# Designing a minibinder for a Nannocystis hemerythrin domain protein

The target is the hemerythrin HHE cation binding domain-containing protein from Nannocystis, possibly just one domain of it.

Target sequence: MSEPTIWDLLERDHEALGALLADIQAAPEAAARGLLPRFVCELTAHARAKGSVLYGHLLHDERARAQVVEGLEELERIRAAHADLELLPAGDEKWSVRLAALADAVRTHFRVEKTELLALARQALSEVQATELGARYLAERARIKGDLSCFADSR

Starting binder: SNLKDLQEKRAALEKAKADGDKEKAEEIEVSSLVLVIMGGGFKAEDTKTLLALVKKALANDDLDKNYPEIHDMITKKVAELEKEAQ

All structures here are predictions, and every effect on binding reflects how a model rates the interface, not a measurement.

## The binder's second helix and its surroundings

The first mutant changes binder Ser31 to Ala and Pro68 to Lys, and it scores above the starting design. Ala31 rests against target Ser52 as the serine did, while position 68 has no lasting target contact in either form. The binder shifts, bringing its Leu51 against target Leu72, Glu73 and Glu76 and releasing its Tyr67 and Glu69. That repositioning may explain the gain, though neither substitution can be credited alone. This mutant becomes the parent sequence.

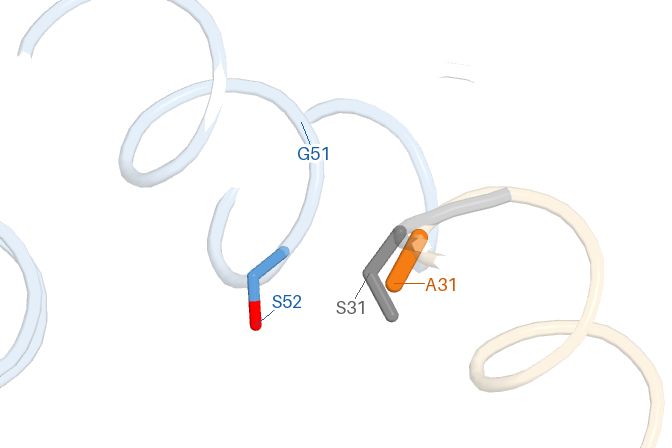
Binder Ser31 to Ala, with the old side chain in gray, the new one in orange, and target Gly51 and Ser52 in blue. Only one of the repeated predictions is pictured each time, with dashes for its possible hydrogen bonds; the text follows the consensus of the predictions, so the two can differ.

Changing binder Asn2 to Met and Glu27 to Leu is predicted to be very harmful. Asn2 hydrogen bonds to target Arg48 and Glu27 to target His60. Their hydrocarbon-rich replacements cannot do the same and find no stable partners. The pose also moves, pulling binder Val30 off target Tyr55 and Gly56, so the polar contacts may help position the helix.

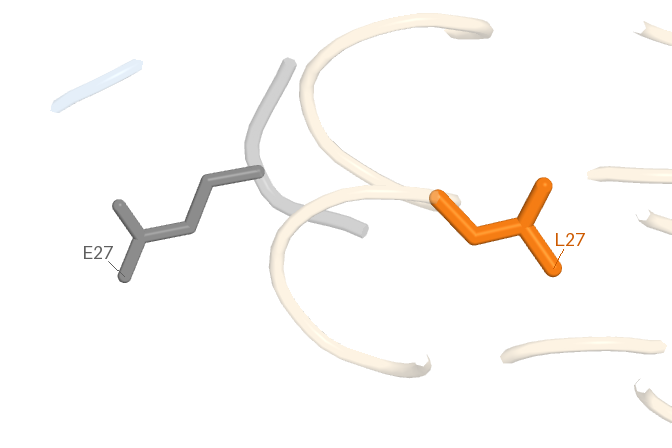
Binder Glu27 to Leu, with the old binder overlaid on the new pose and no target residue near enough to draw.

With binder Glu27 to Trp and Leu51 to Arg, the design is far less likely to bind, by the model. It cannot be placed reliably, so only the old contacts offer clues. Tryptophan may be too bulky beside target Gly56 and His60, or arginine may sit poorly against target Leu72 despite the nearby glutamates.

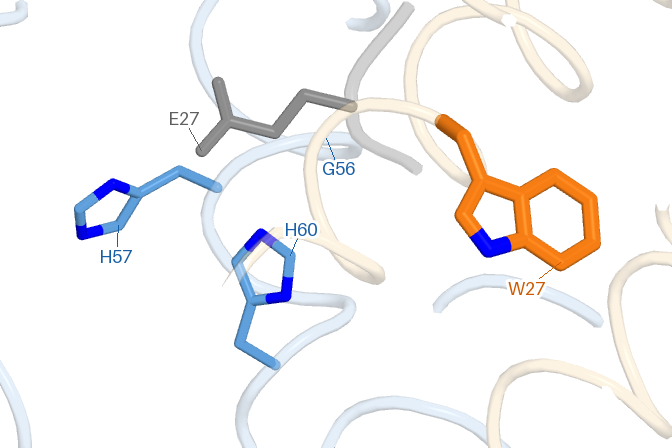
Binder Glu27 to Trp, overlaid on the earlier pose beside target Gly56, His57 and His60.

The next mutant combines binder Asp5 to Glu, Ala31 to Ser and Met38 to Ala, and the modelled interface deteriorates sharply. Met38 nestles among target Leu43, Thr44, Ala47 and Leu75, whereas alanine only grazes that area. In the shifted pose, binder Ser31 misses target Ser52, and binder Glu5 keeps the salt bridge to target Arg143 but loses Arg48 and approaches the like-charged Glu140. An underfilled hydrophobic patch is one plausible cause.

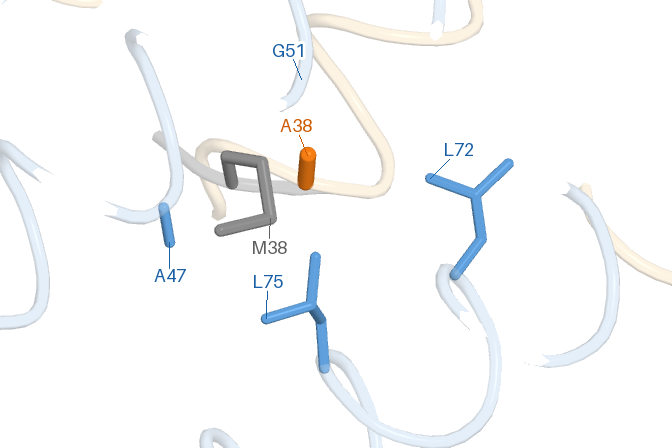
Binder Met38 to Ala near target Ala47, Gly51, Leu72 and Leu75, with the old binder overlaid on the new pose.

Binder Leu35 to Val with Lys55 to Tyr is predicted to be harmless but no help, so the parent sequence stays. Valine still leans on target Arg48. Tyrosine lies against target Val69 and Glu73 as lysine does, but without the salt bridge, suggesting that this charge pair is dispensable.

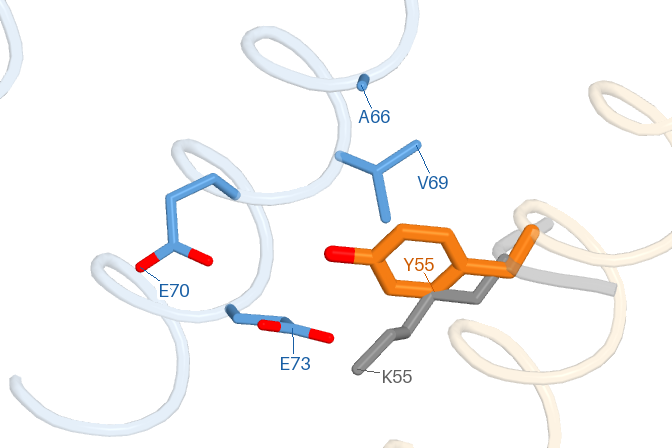
Binder Lys55 to Tyr beside target Ala66, Val69, Glu70 and Glu73.

Pairing binder Asp5 to Glu with Met38 to Leu scores far below the parent sequence. The model settles on no trustworthy arrangement, although both substitutions are conservative. Leucine branches earlier than methionine and may not reach across to target Leu43 and Thr44, but this mutant cannot separate that from an effect on the salt bridges at binder position 5.

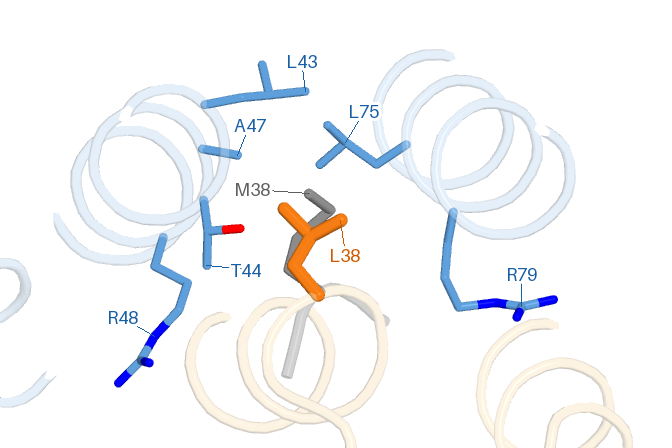
Binder Met38 to Leu among target Leu43, Thr44, Ala47, Arg48, Leu75 and Arg79.

A mutant carrying binder Leu35 to Arg and Met38 to Val is expected to be a much weaker binder. Its placement is again uncertain. Arginine would put a positive charge where leucine touches target Arg48, and valine would probably leave part of methionine's space empty.

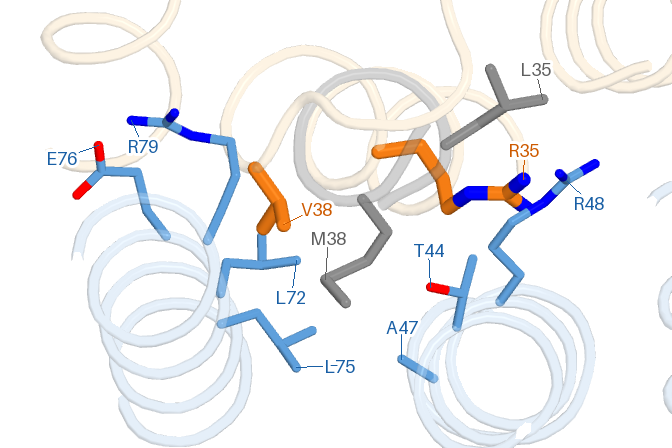
Binder Met38 to Val and Leu35 to Arg, overlaid on the earlier pose near target Thr44, Ala47, Arg48 and Leu75.

## The polar edges around target Arg48 and His60

Changing binder Gln7 to Lys, Lys9 to Tyr and Glu23 to Asn improves the modelled interface greatly. Lys9 sits near the like-charged target Arg143, while the neutral tyrosine lightly brushes target Arg48, Ser52 and Glu140. Binder position 23 stays against target His60, and position 7 has no regular partner before or after. Binder Glu26 also gains a salt bridge to target Arg65. Better charge matching may contribute, although binder Asp5 now lies near target Asp147. All three substitutions join the parent sequence.

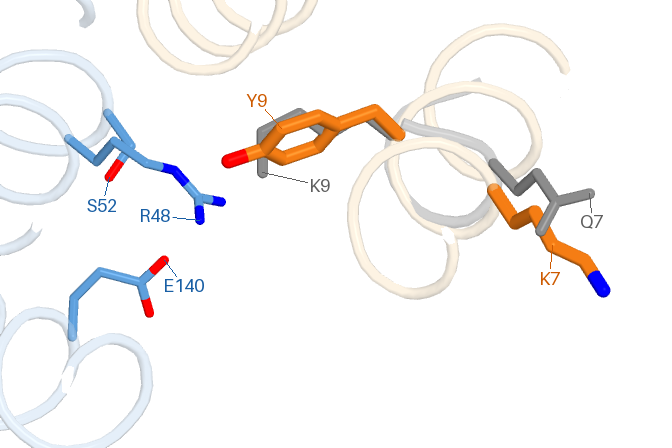
Binder Lys9 to Tyr and Gln7 to Lys, with target Arg48, Ser52 and Glu140.

Binder Asn23 to Tyr plus Lys55 to Asn makes binding much less likely, by the model. Tyr23 still meets target His60, but Asn55 touches only target Val69 and loses Glu73 entirely. Since tyrosine is tolerated at position 55, lost reach seems a better explanation than lost charge, though Tyr23 may share the blame.

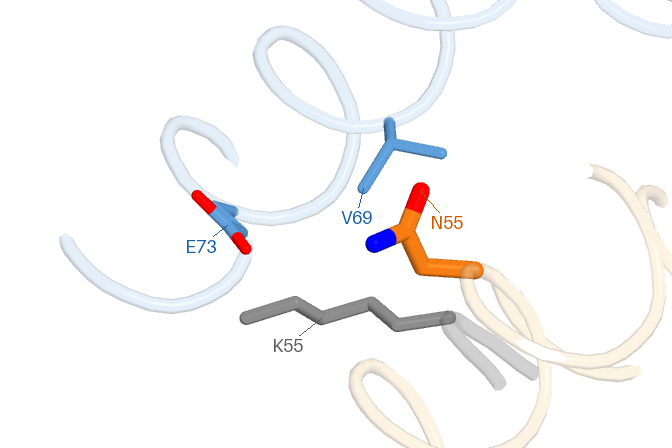
Binder Lys55 to Asn beside target Val69 and Glu73.

Reverting binder Tyr9 to Lys, Asn23 to Glu and Ala31 to Ser scores far below the parent sequence. Lys9 loses the tyrosine's light contacts, while positions 23 and 31 keep their partners. Binder Val30 and Leu33 both leave target Leu72, which may cost more than a regained hydrogen bond from binder Asn2 to target Arg48 repays.

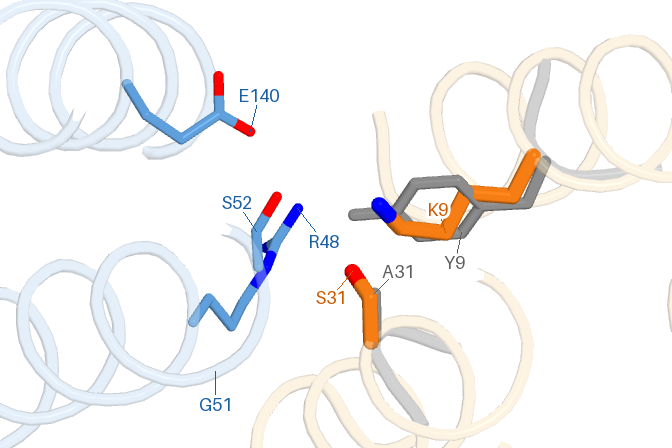
Binder Ala31 to Ser and Tyr9 to Lys, with target Arg48, Gly51, Ser52 and Glu140.

## In and around the hydrophobic centre

With binder Leu35 to Ser and Met38 to Phe, the design scores about level with the parent sequence and is not kept. Serine only skims target Arg48, whereas phenylalanine covers methionine's partners and extends to target Arg48 and Ile78. The patch apparently accepts an aromatic ring, though a gain there could be masking a loss at binder position 35.

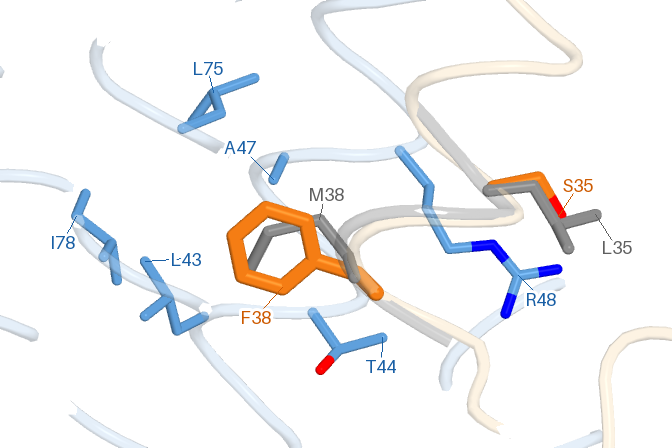
Binder Met38 to Phe and Leu35 to Ser among target Leu43, Thr44, Ala47, Arg48, Leu75 and Ile78.

Binder Val34 to Thr together with Lys55 to Arg is predicted to do substantial harm. Valine fits against target Ala47, Arg48 and Leu75, but threonine touches only target Gly51, and binder Val30 and Leu33 lose target Leu72. Binder Arg55 forms salt bridges with target Glu70 and Glu73, so suspicion falls mainly on threonine. It is about valine's size but brings a hydroxyl into largely nonpolar surroundings.

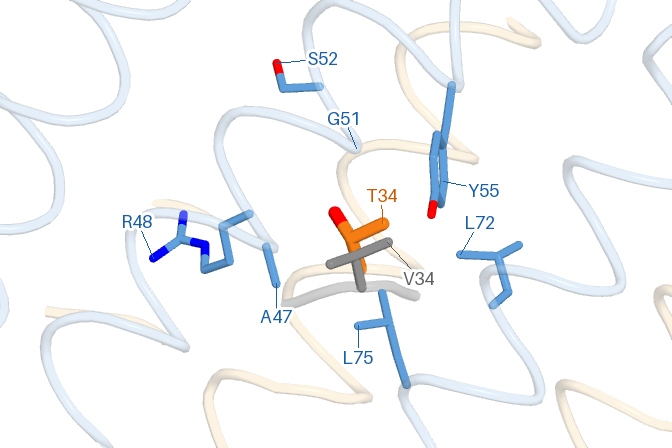
Binder Val34 to Thr among target Ala47, Arg48, Gly51, Leu72 and Leu75.

Changing binder Glu29 to Tyr and Ser32 to Ala gives what is expected to be a stronger binder, and both enter the parent sequence. Neither position consistently touches the target before or after, so direct contacts do not explain the result. Binder Val30 does pick up target Tyr55. Alanine favors helices more than serine does, making an indirect effect on the second helix possible.

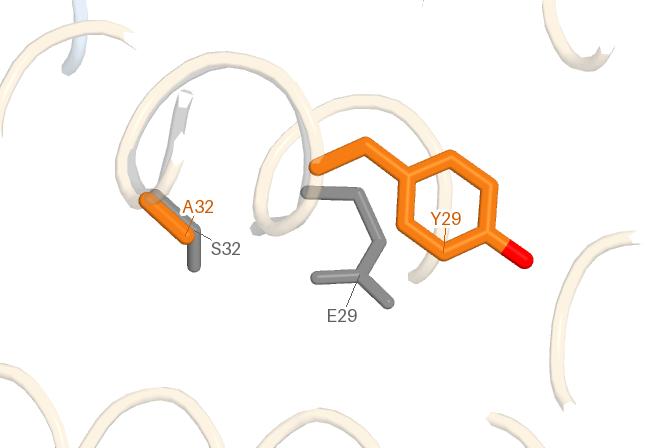
Binder Glu29 to Tyr and Ser32 to Ala, with no target residue close enough to show.

## Contacts across the binder's first three helices

The combination of binder Asp5 to Glu, Asn23 to Asp and Leu35 to Met leaves predicted binding about the same, and the parent sequence stands. Glu5 retains the salt bridges to target Arg48 and Arg143, Asp23 stays on target His60, and Met35 stays on target Arg48. Elsewhere, binder Thr47 gains hydrogen bonds to target Glu76 and Arg79, while binder Ser1 loses its backbone bond to target Asp147.

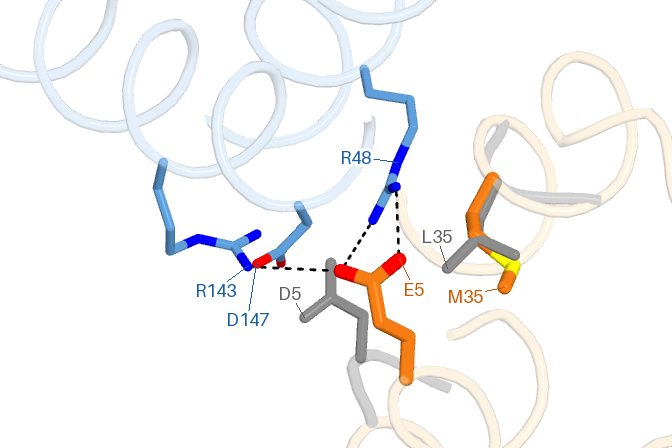
Binder Asp5 to Glu and Leu35 to Met, with target Arg48, Arg143 and Asp147.

When binder Tyr9 to Ser, Leu33 to Arg and Lys55 to Asn come together, the modelled interface deteriorates severely. No dependable complex emerges. In the parent sequence, Tyr9 now hydrogen bonds to target Arg48, Leu33 covers target Leu72, and Lys55 spans target Val69 and Glu73. A charge against that leucine could be costly, as could shortening the other two side chains.

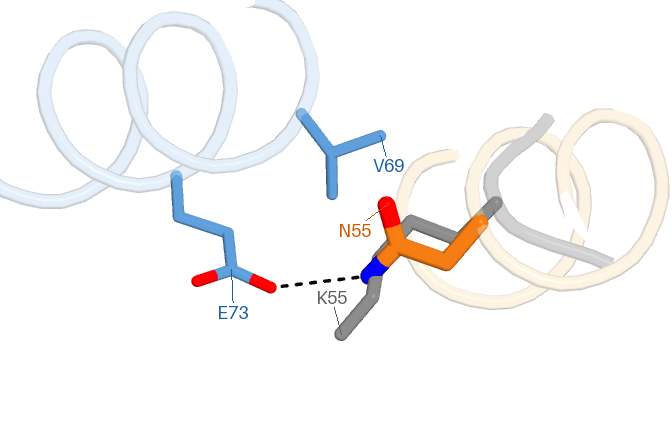
Binder Lys55 to Asn, shown with target Val69 and Glu73.

A mutant with binder Ser1 to Glu, Tyr9 to Ile and Glu27 to Tyr is far less likely to bind, by the model. Positions 1 and 9 lose their hydrogen bonds to target Asp147 and Arg48. Binder Tyr27 still bonds to target His60 but trades Gly56 for Leu59, and binder Val30, Ala31 and Val34 lose target Tyr55, Ser52 and Ala47, respectively. Keeping the histidine bond appears insufficient to seat the helix.

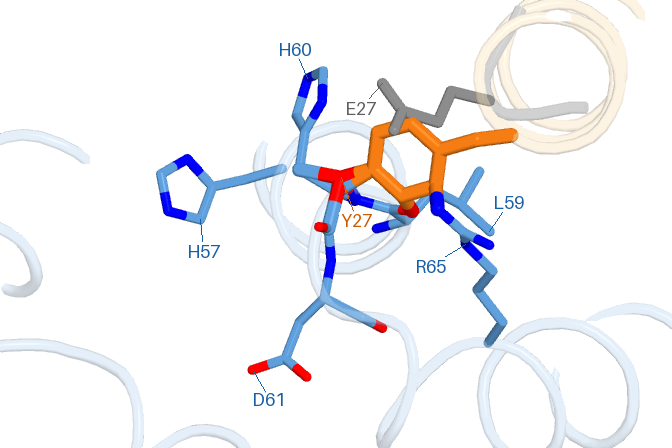
Binder Glu27 to Tyr near target His57, Leu59, His60, Asp61 and Arg65, with the old binder overlaid on the new pose.

Binder Ile37 to Met, Met38 to Phe and Lys48 to Arg are predicted to be neutral as a set and are not carried forward. Met37 keeps isoleucine's contacts with target Leu75, Glu76 and Arg79. Binder Phe38 stays on target Thr44 and Ala47 and exchanges Leu43 for Leu75. Binder Arg48, like the lysine it replaces, leaves a positive charge near target Arg79.

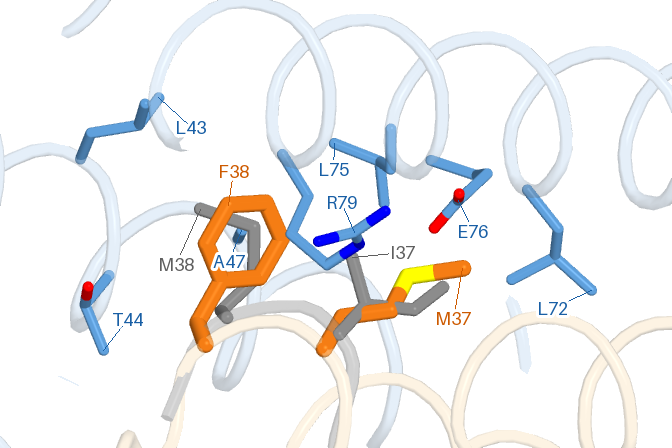
Binder Met38 to Phe and Ile37 to Met among target Leu43, Thr44, Ala47, Leu75, Glu76 and Arg79.

Changing binder Asp5 to Glu, Asn23 to Asp and Lys55 to Ile scores on a par with the parent sequence, which is retained. Positions 5 and 23 keep their partners, and isoleucine touches target Val69 and Glu73 without a salt bridge. Binder Glu5 has now been tolerated twice, which points toward Met38 to Leu as the problem in their earlier pairing, albeit in a different background.

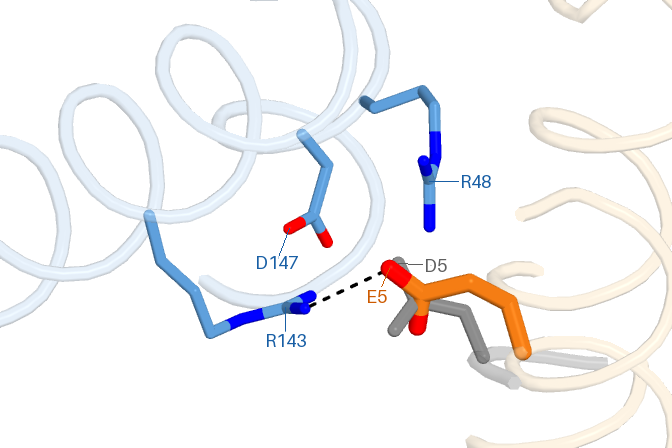
Binder Asp5 to Glu beside target Arg48, Arg143 and Asp147.

## The interface as a whole

The best design carries Gln7 to Lys, Lys9 to Tyr, Glu23 to Asn, Glu29 to Tyr, Ser31 to Ala, Ser32 to Ala and Pro68 to Lys. It scores far above the start, and its interface is predicted with confidence.

Final binder: SNLKDLKEYRAALEKAKADGDKNKAEEIYVAALVLVIMGGGFKAEDTKTLLALVKKALANDDLDKNYKEIHDMITKKVAELEKEAQ

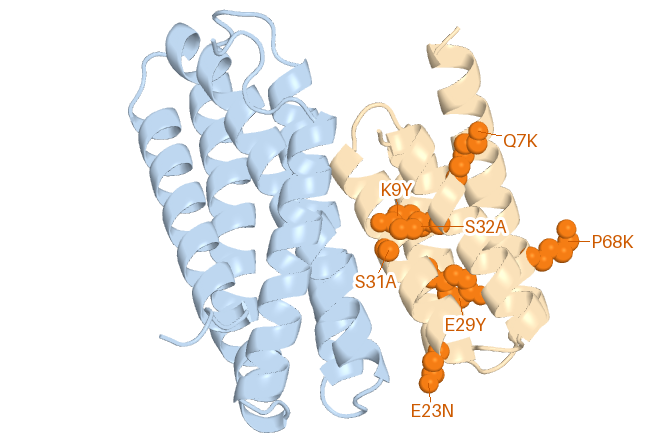
The final complex, with the target in pale blue, the binder in pale orange and side chains that differ from the start as orange spheres.

Every mutant carries several substitutions, so preferences at single positions are inferences. The predictions favor a nonpolar face on the binder's second helix, made of Val30, Ala31, Leu33, Val34, Ile37 and Met38, covering the target around Ala47, Tyr55, Leu72 and Leu75. Binder position 38 seems to need the reach of methionine or phenylalanine. On the third helix, Leu51 adds packing, and lysine, tyrosine or isoleucine at position 55 can span target Val69 and Glu73.

At the edges, the predictions favor an acid at binder position 5 for target Arg48 and Arg143, tyrosine over lysine at position 9, and glutamate at position 27 for target Gly56 and His60. They also favor the binder's Tyr29 and Ala32 pair, outside the contact surface. They argue against alanine, valine or leucine at binder position 38, polar or charged replacements at 33, 34 and 51, arginine at 35, asparagine at 55, and leucine or an aromatic ring at 27.